# Fitting an antibody to the surface of GroES

How does a binder grip a surface where charged side chains, nonpolar patches and exposed backbone lie side by side? Each polar group it covers gives up water and needs a new partner. That is the problem posed by this site on GroES, a co-chaperonin from Bacilli.

Target sequence: MIKPLGDRVVLQVKESAEQSVGGILLAANAKEKSTVATVVAVSTQSVGDLAAPSQLKVGDEVIFDKFSGSEVTIDGEDYLIVHEKDVIGVF

Starting antibody Fv: VH: QVQLVQSGAEVKKPGSSVKVSCKASGGTLSNYPISWVRQAPGQGLEWMGGIIPTYGTANYAQKFQGRVTITADESTSTAYMELSSLRSEDTAVYYCARGVKYEENVEPTFARGMEIWGQGTTVTVSS VL: QSALTQPASVSASPGQSITISCTGTSSEIVIMHFVSWYQQHPGKAPKLLIFDVSERPSGVSHRFSGSKSGNTASLTISGLQAEDEADYYCASLARGDRVVFGTGTKVTVL

The predicted pose of the binder on its target:
């Protein structure tokens, strides 16, 4: 289990045959960055000025800023670790 | 060893309410997600909702929103589920379950698994 | 709220291996990070076999293993024994930190 610190959350892209991003359909087997993901972990420990997230919970589907996160792959599963401020919206 | 002990069987009329209790013996409900799950006769398991007692926050399956209230009393290590406006289709066995211990410094979730289960409480709704 | 789909029944002889699938059928069902599996004998409360896709709680036999691929999770029972005859349910994360159970699978040991 990835344990996010400070103001961070862990995201995972939902696997699907096709994915719509900004109204554009993507190929079924394309591997590319996505601005839509699901929250799978939320920090509860503030670190310095990075206050623990207050707006997100596990299971939220979110739109996030793809240029601000860290990518990590564990056991063949891709995750993104982002600051709460880089989450643009929650569906 | 931890046990969840539930209140006894209930027979109810349509339109009434039922409140089932779930007490931890030999352990605590603090720092664990607590879920309520029902099973109608011959049917599968159905998650109704849960509570994170330390945070005092409850969450409900959409089907039961507005009819179910889940609470907890940490001082007595007891959780409660109240279902109102009962119908015959609410006849079921109602289980409480204590979830897998959540990770330190991570927001708790109901989704990781339900490790310890109560014995079940039969609620029969008939005219 | 949509259920997770499981086969209604699976059967095999003692000593064989079986696999039970659990497939999400709705955009609101997330089979990614959180999948759990339960065993239920008649008249008994369910028992947790697997959490977090593949983790076994203390006291659960290594004959039970979990995995996932795409939107399908799997429970494998190796070295099938008579006491494995039971109903089996998966559960997974739904939107808004809710939980959804699968439709259930009856395992019969021949």
């Amino acid at each position: 289990m990835i344990k996010p610190l400070g103001d961070r959350v862990v995201l995972q892209v939902k696997e699907s045959a096709e994915q719509s991003v900004g109204g554009i359909l993507l190929a079924a087997n394309a591997k590319e960055k996505s601005t839509v993901a699901t929250v799978v972990a939320v920090s509860t420990q503030s670190v310095g000025d990075l206050a623990a997230p207050s707006q997100l919970k596990v299971g939220d589907e979110v739109i996030f800023d793809k240029f601000s996160g860290s990518e990590v792959t564990i056991d063949g599963e891709d995750y993104l670790i982002v600051h709460e401020k880089d989450v643009i919206g929650v569906f | 060893q931890v046990q969840l002990v539930q209140s006894g069987a209930e027979v109810k009329k349509p339109g009434s309410s039922v409140k089932v209790s779930c007490k931890a013996s030999g352990g605590t409900l603090s720092n664990y997600p607590i879920s309520w799950v029902r099973q109608a006769p011959g049917q599968g398991l159905e998650w109704m909702g849960g509570i994170i007692p330390t945070y005092g926050t409850a969450n409900y399956a959409q089907k039961f929103q507005g009819r179910v209230t889940i609470t907890a009393d940490e001082s007595t290590s007891t959780a409660y589920m109240e279902l109102s406006s009962l119908r015959s289709e609410d006849t079921a066995v109602y289980y409480c379950a204590r979830g897998v211990k959540y990770e330190e410094n991570v927001e708790p979730t109901f989704a990781r698994g339900m490790e310890i289960w109560g014995q079940g409480t039969t609620v029969t709704v008939s005219s | 709220q949509s259920a997770l789909t499981q086969p209604a029944s699976v059967s095999a002889s003692p000593g064989q291996s079986i696999t039970i699938s659990c497939t999400g059928t709705s955009s609101e069902i997330v089979i990614m990070h959180f999948v759990s599996w339960y065993q239920q004998h008649p008249g008994k409360a369910p028992k947790l076999l697997i959490f977090d896709v593949s983790e076994r709680p203390s006291g659960v036999s290594h004959r039970f293993s979990g995995s996932k691929s795409g939107n399908t999770a799997s429970l494998t029972i190796s070295g099938l024994q008579a006491e494995d005859e039971a109903d089996y349910y998966c559960a997974s994360l739904a939107r808004g930190d809710r939980v959804v159970f699968g439709t259930g699978t009856k395992v019969t040991v021949l």

All structures and outcomes here come from computer prediction, and real binding may differ. Numbering runs sequentially along each chain, without an antibody scheme.

Initially, the heavy-chain loop CDR-H3 lies against target M1, K3, V42, T44 and Q45. Light-chain CDR-L1 meets target M1, K14, V40 and Y79, while CDR-L3 meets V58 and G59. Each trial edits the current lead, the best design so far.

## CDR-H3 and the light-chain loops

Q: Does heavy-chain N105G+V106L make the binder less effective?

A: No, it is predicted to bind more effectively, and becomes the current lead. G105 gives up asparagine's contacts with target Q45 but keeps the backbone hydrogen bonds to T44. The longer L106 adds target P4 to valine's packing on K3, and light-chain R95 gains a salt bridge with target E61. Neither edit can be credited alone.

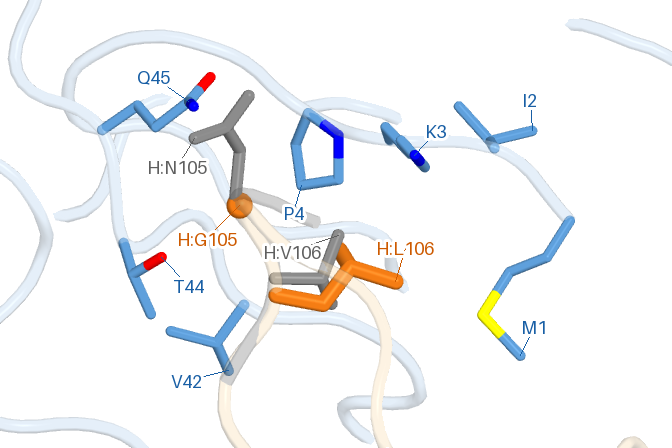
Heavy-chain N105G+V106L near target K3, P4, T44 and Q45, with old side chains gray, new ones orange and target residues blue. Here and below, any dashes link polar atoms that lie close in one sampled model; the text counts only contacts that most of the models share.

Q: Does light-chain D97H hurt binding?

A: Yes, it hurts predicted binding. In CDR-L3, D97 forms a backbone-to-backbone hydrogen bond with target V58, whereas histidine only rests against that residue. Extra packing by light-chain F34 and K68 apparently cannot compensate.

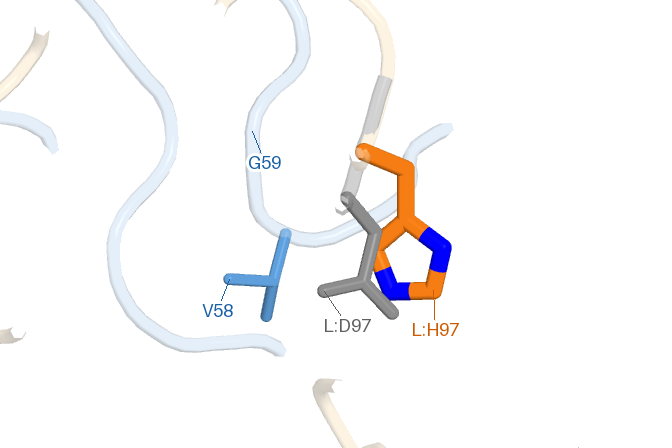
Light-chain D97H beside target V58 and G59.

Q: Should we expect heavy-chain E107V + light-chain H33R to change binding?

A: No, expect it to stay about level, so the lead stands. V107 keeps glutamate's backbone bond and packing with target V42 and adds T44. In CDR-L1, R33 retains target M1 but loses histidine's packing on V40 and Y79. A gain and a loss may cancel.

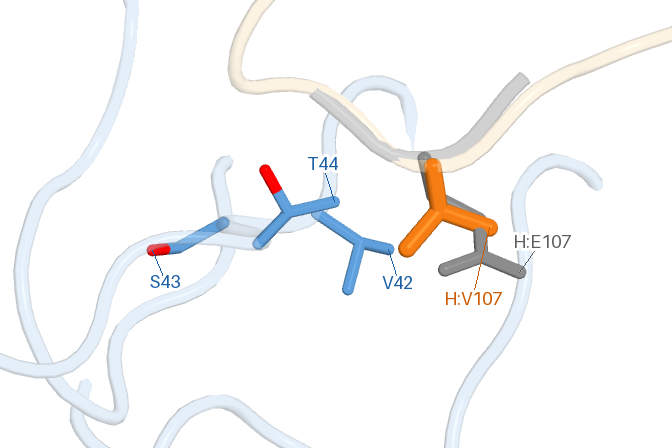
Heavy-chain E107V beside target V42, S43 and T44.

Q: Does heavy-chain T109P + light-chain G96P weaken the interaction?

A: Yes, greatly in the prediction, which finds no reliable complex. In the lead, T109 touches target V58 and G96 bonds to the backbone of target G59. Proline restricts backbone shape and lacks an amide hydrogen, so either edit could disrupt its loop.

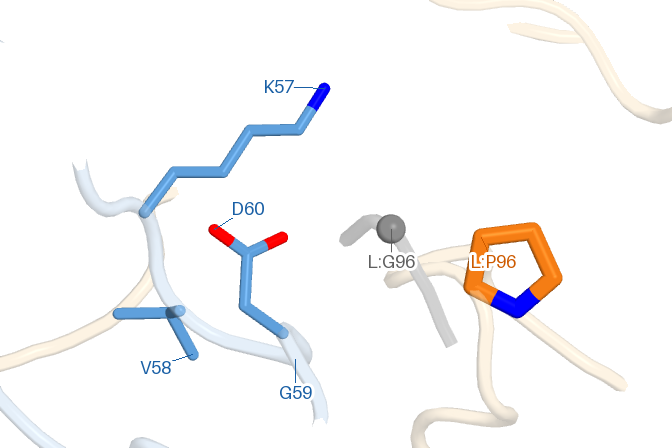
Light-chain G96P, laid onto the lead's pose, near target K57 through D60.

## Around target V58 and the N-terminus

Q: What does light-chain L93V do to affinity?

A: Nothing meaningful to predicted affinity, and it is not kept. Leucine packs against target V58 and G59, which the shorter valine only grazes. Light-chain R95 loses its salt bridge, but new packing by F34 and a bond from G96 to target D60 may compensate.

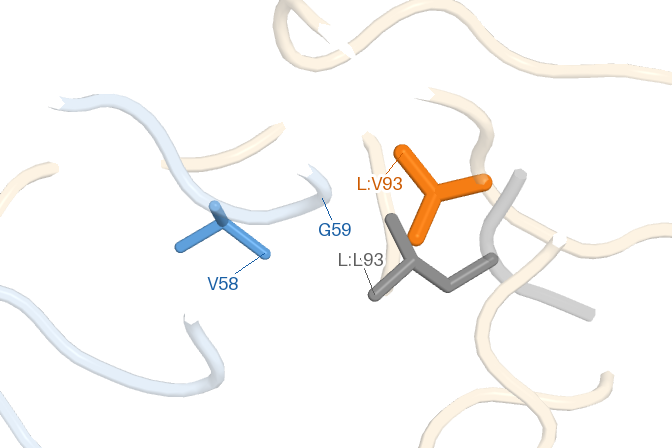
Light-chain L93V beside target V58 and G59.

Q: Does heavy-chain L106D outperform the current lead?

A: No, it is predicted to fall far short, with no dependable placement on the target. Leucine lies against target K3 and P4. Although lysine is positive, its stem is hydrocarbon, and a short, charged aspartate probably suits that surface poorly.

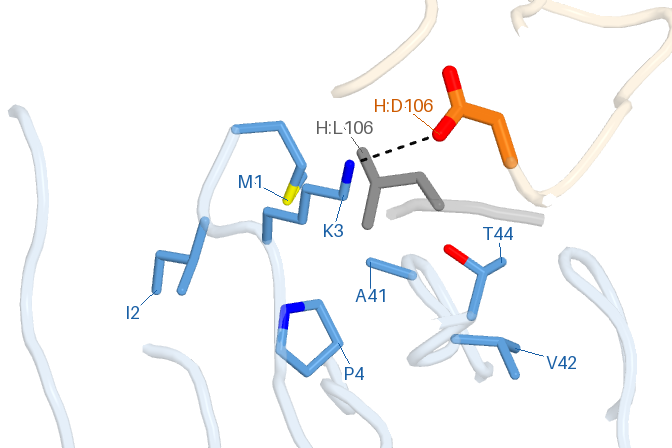
Heavy-chain L106D near target M1, K3 and P4.

Q: Does heavy-chain T109S + light-chain F34H make the binder less effective?

A: Yes, far less effective in the model, and the complex becomes uncertain. T109 had packed on target V58, and F34 on target M1. Serine removes a methyl group and histidine is more polar than phenylalanine, so either could undermine a nonpolar contact.

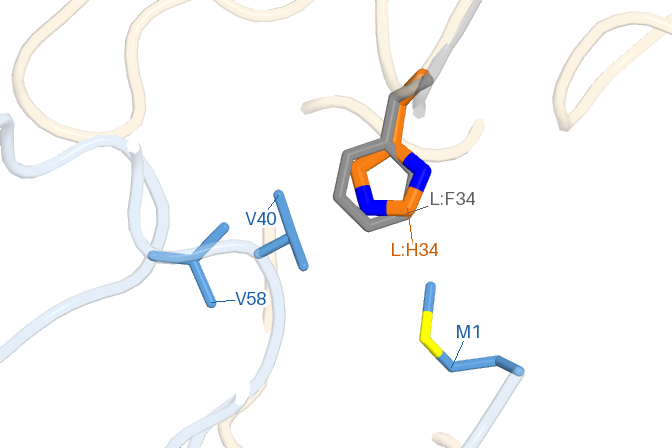
Light-chain F34H near target M1, V40 and V58.

Q: Does light-chain D97I hurt binding?

A: Yes, predicted binding suffers badly, and no convincing pose emerges. As with histidine, the replacement is larger and lacks the negative charge. Aspartate may help shape the loop for its backbone bond to target V58.

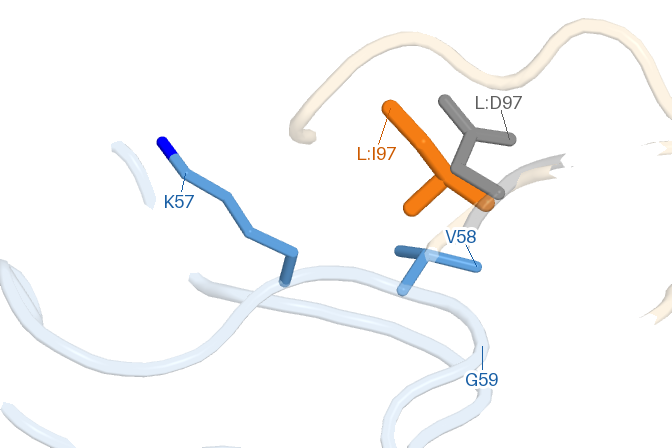
Light-chain D97I near target K57, V58 and G59.

## CDR-L1 beside target Q12 and T38

Q: Should we expect light-chain M32S to change binding?

A: No, predicted binding holds about steady, and the lead stays. Methionine has no consistent target contact, and serine only brushes target Q12 and V40. Light-chain H33 trades packing on target V40 and Y79 for hydrogen bonds to Q12 and E77. Light-chain V30 reaches target K14, while R95 loses its salt bridge.

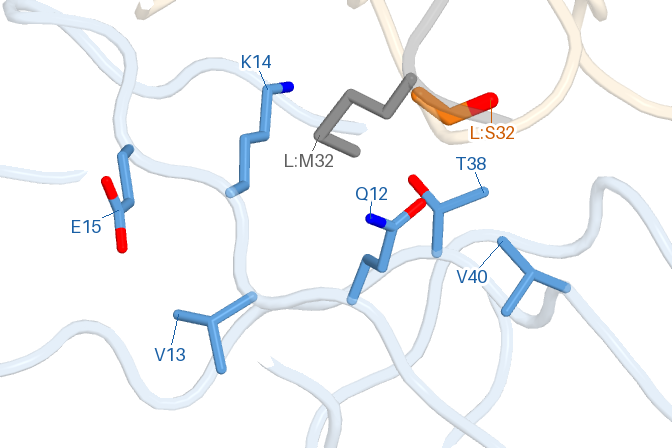
Light-chain M32S near target Q12, K14 and V40.

Q: Does light-chain I31T weaken the interaction?

A: No, the modelled interaction tightens, giving a new lead. Isoleucine makes no lasting contact, but threonine hydrogen-bonds to target Q12 and packs on T38. Light-chain V30 also gains a backbone bond to target T38 and packing on G59 and E61. A smaller side chain with a hydroxyl seems to let the loop settle against this polar patch.

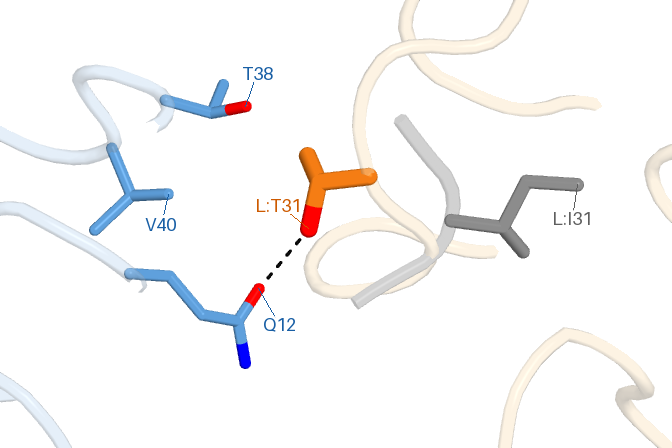
Light-chain I31T beside target Q12, T38 and V40.

## CDR-H3 between target K3 and K57

Q: What does heavy-chain E107L do to affinity?

A: It raises predicted affinity and is carried forward. Leucine keeps the backbone bond and packing with target V42 and extends to T44 and K57, probably presenting a better nonpolar surface than glutamate. Heavy-chain E103 also gains packing on target K3, and light-chain D97 on K57, though light-chain K68 loses its packing on E77.

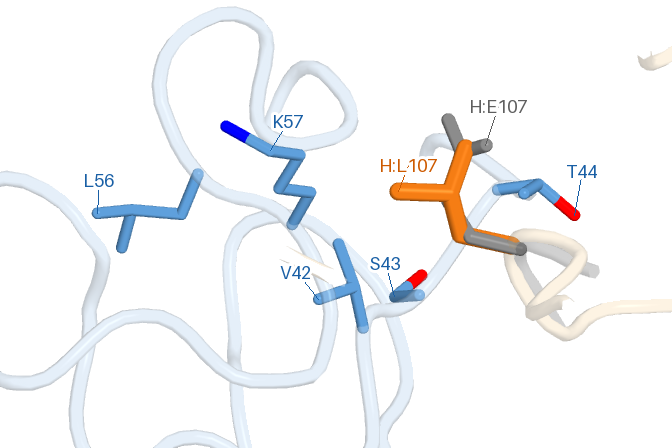
Heavy-chain E107L near target V42, T44 and K57.

Q: Does heavy-chain L106Q outperform the current lead?

A: No, its predicted binding is far poorer. Glutamine keeps leucine's packing on target K3 and P4 and the backbone bond to T44, while heavy-chain E103 loses touch with K3. The contacts hardly explain so large a drop. Together with aspartate, it suggests a cost for covering a polar group here.

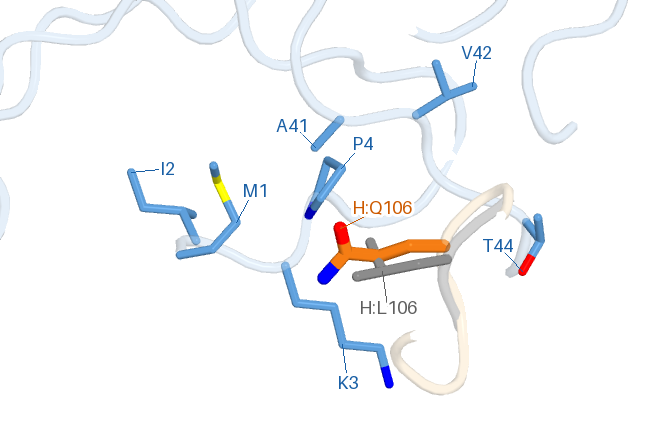
Heavy-chain L106Q near target K3, P4 and T44.

## The CDR3 loops of both chains

Q: Does light-chain R95K+G96V make the binder less effective?

A: Yes, much less effective, by prediction. K95 preserves the salt bridge with target E61, but V96 loses glycine's backbone bond to G59. Light-chain D97 also lets go of target K57 and V58, although R98 picks up a bond to V58. The loop may need glycine's flexibility, but the edits are not tested separately.

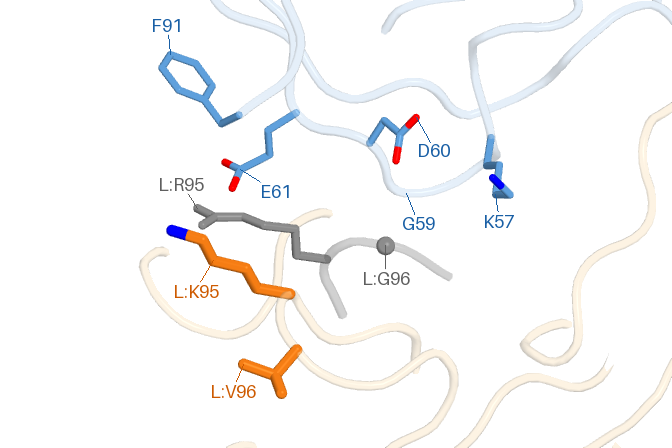
Light-chain R95K+G96V near target K57, G59 and E61.

Q: Does light-chain L93Y hurt binding?

A: Yes, it severely hurts predicted binding, leaving no trustworthy pose. Leucine fits against target V58 and G59. Since the smaller valine is tolerated, tyrosine's ring is probably too bulky for the space.

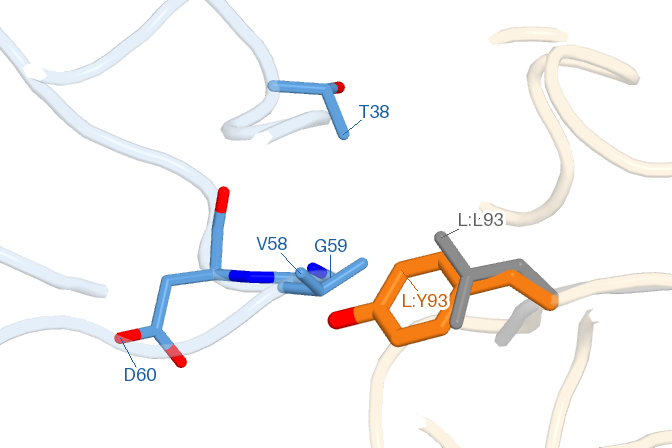
Light-chain L93Y, laid onto the lead's pose, near target T38, V58 and G59.

Q: Should we expect heavy-chain L107V to change binding?

A: Yes, expect a change for the worse. Valine still holds target V42 and T44 but falls short of K57. Heavy-chain L106 also loses its bond to target T44, and light-chain D97 its contact with K57. Leucine's reach seems to matter along with its nonpolar character.

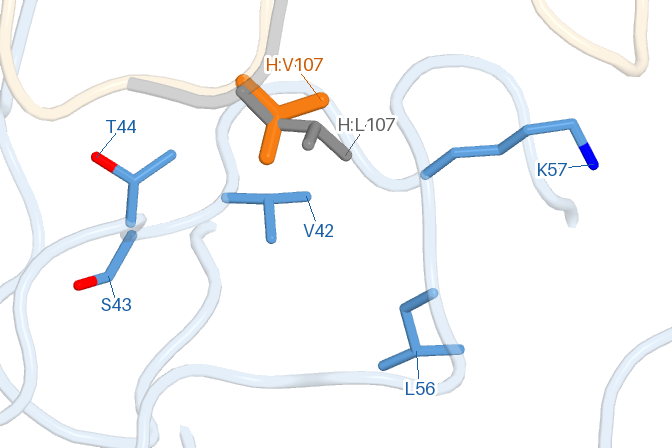
Heavy-chain L107V near target V42, T44 and K57.

Q: Does heavy-chain L106V+L107E weaken the interaction?

A: Yes, the computed interaction is much weaker. With these starting residues restored, the backbone bonds survive, but position 106 loses target P4 and position 107 loses K57. Light-chain contacts with target M1, K57 and V58 also thin out. This supports the leucine pair without apportioning the loss.

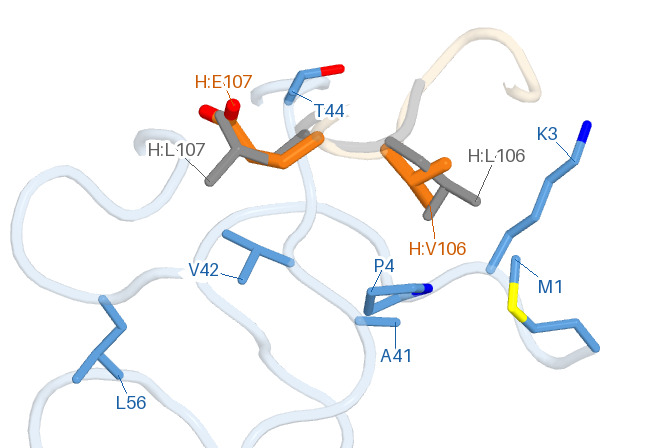
Heavy-chain L106V+L107E near target K3, P4, V42 and T44.

## What this surface asks of a binder

The best design carries heavy-chain N105G+V106L+E107L and light-chain I31T. It has a confidently modelled interface and is predicted to bind far better than the start.

Final design: VH: QVQLVQSGAEVKKPGSSVKVSCKASGGTLSNYPISWVRQAPGQGLEWMGGIIPTYGTANYAQKFQGRVTITADESTSTAYMELSSLRSEDTAVYYCARGVKYEEGLLPTFARGMEIWGQGTTVTVSS VL: QSALTQPASVSASPGQSITISCTGTSSEIVTMHFVSWYQQHPGKAPKLLIFDVSERPSGVSHRFSGSKSGNTASLTISGLQAEDEADYYCASLARGDRVVFGTGTKVTVL

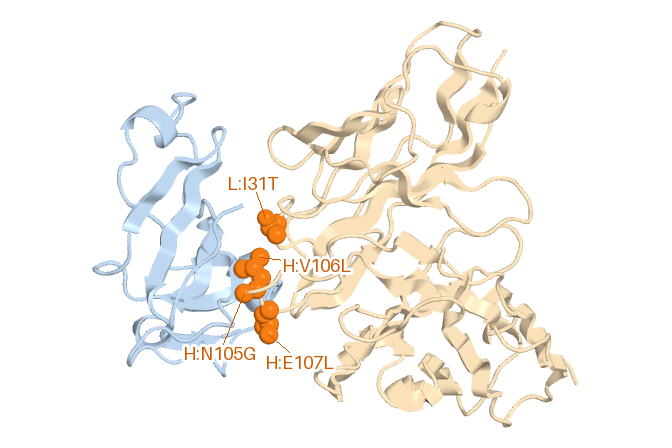
The whole final complex, with the target pale blue, the binder pale orange and side chains that differ from the start as orange spheres.

The predictions favor backbone hydrogen bonds flanked by well-sized nonpolar side chains. Heavy-chain 105 to 107 bond to target T44 and V42. Glycine suffices at 105, while leucine is preferred at 106, against target K3 and P4, and at 107, spanning V42, T44 and K57.

On the light chain, they favor a small hydroxyl-bearing residue at 31 for target Q12 and T38, and leucine or valine at 93. G96 and D97 pair with the backbone of target G59 and V58, and R95 offers a positive charge to E61. Light-chain H33 and F34 and heavy-chain T109 cover nonpolar surface around target M1, V40 and V58, although they are only tested in paired edits.

The predictions argue against aspartate or glutamine at heavy-chain 106, valine or glutamate at 107, a bulky ring at light-chain 93, and histidine or isoleucine at light-chain 97. More tentatively, they discourage replacing light-chain G96. Even beside the target's lysines, they favor leucine over the acidic side chains compared with it.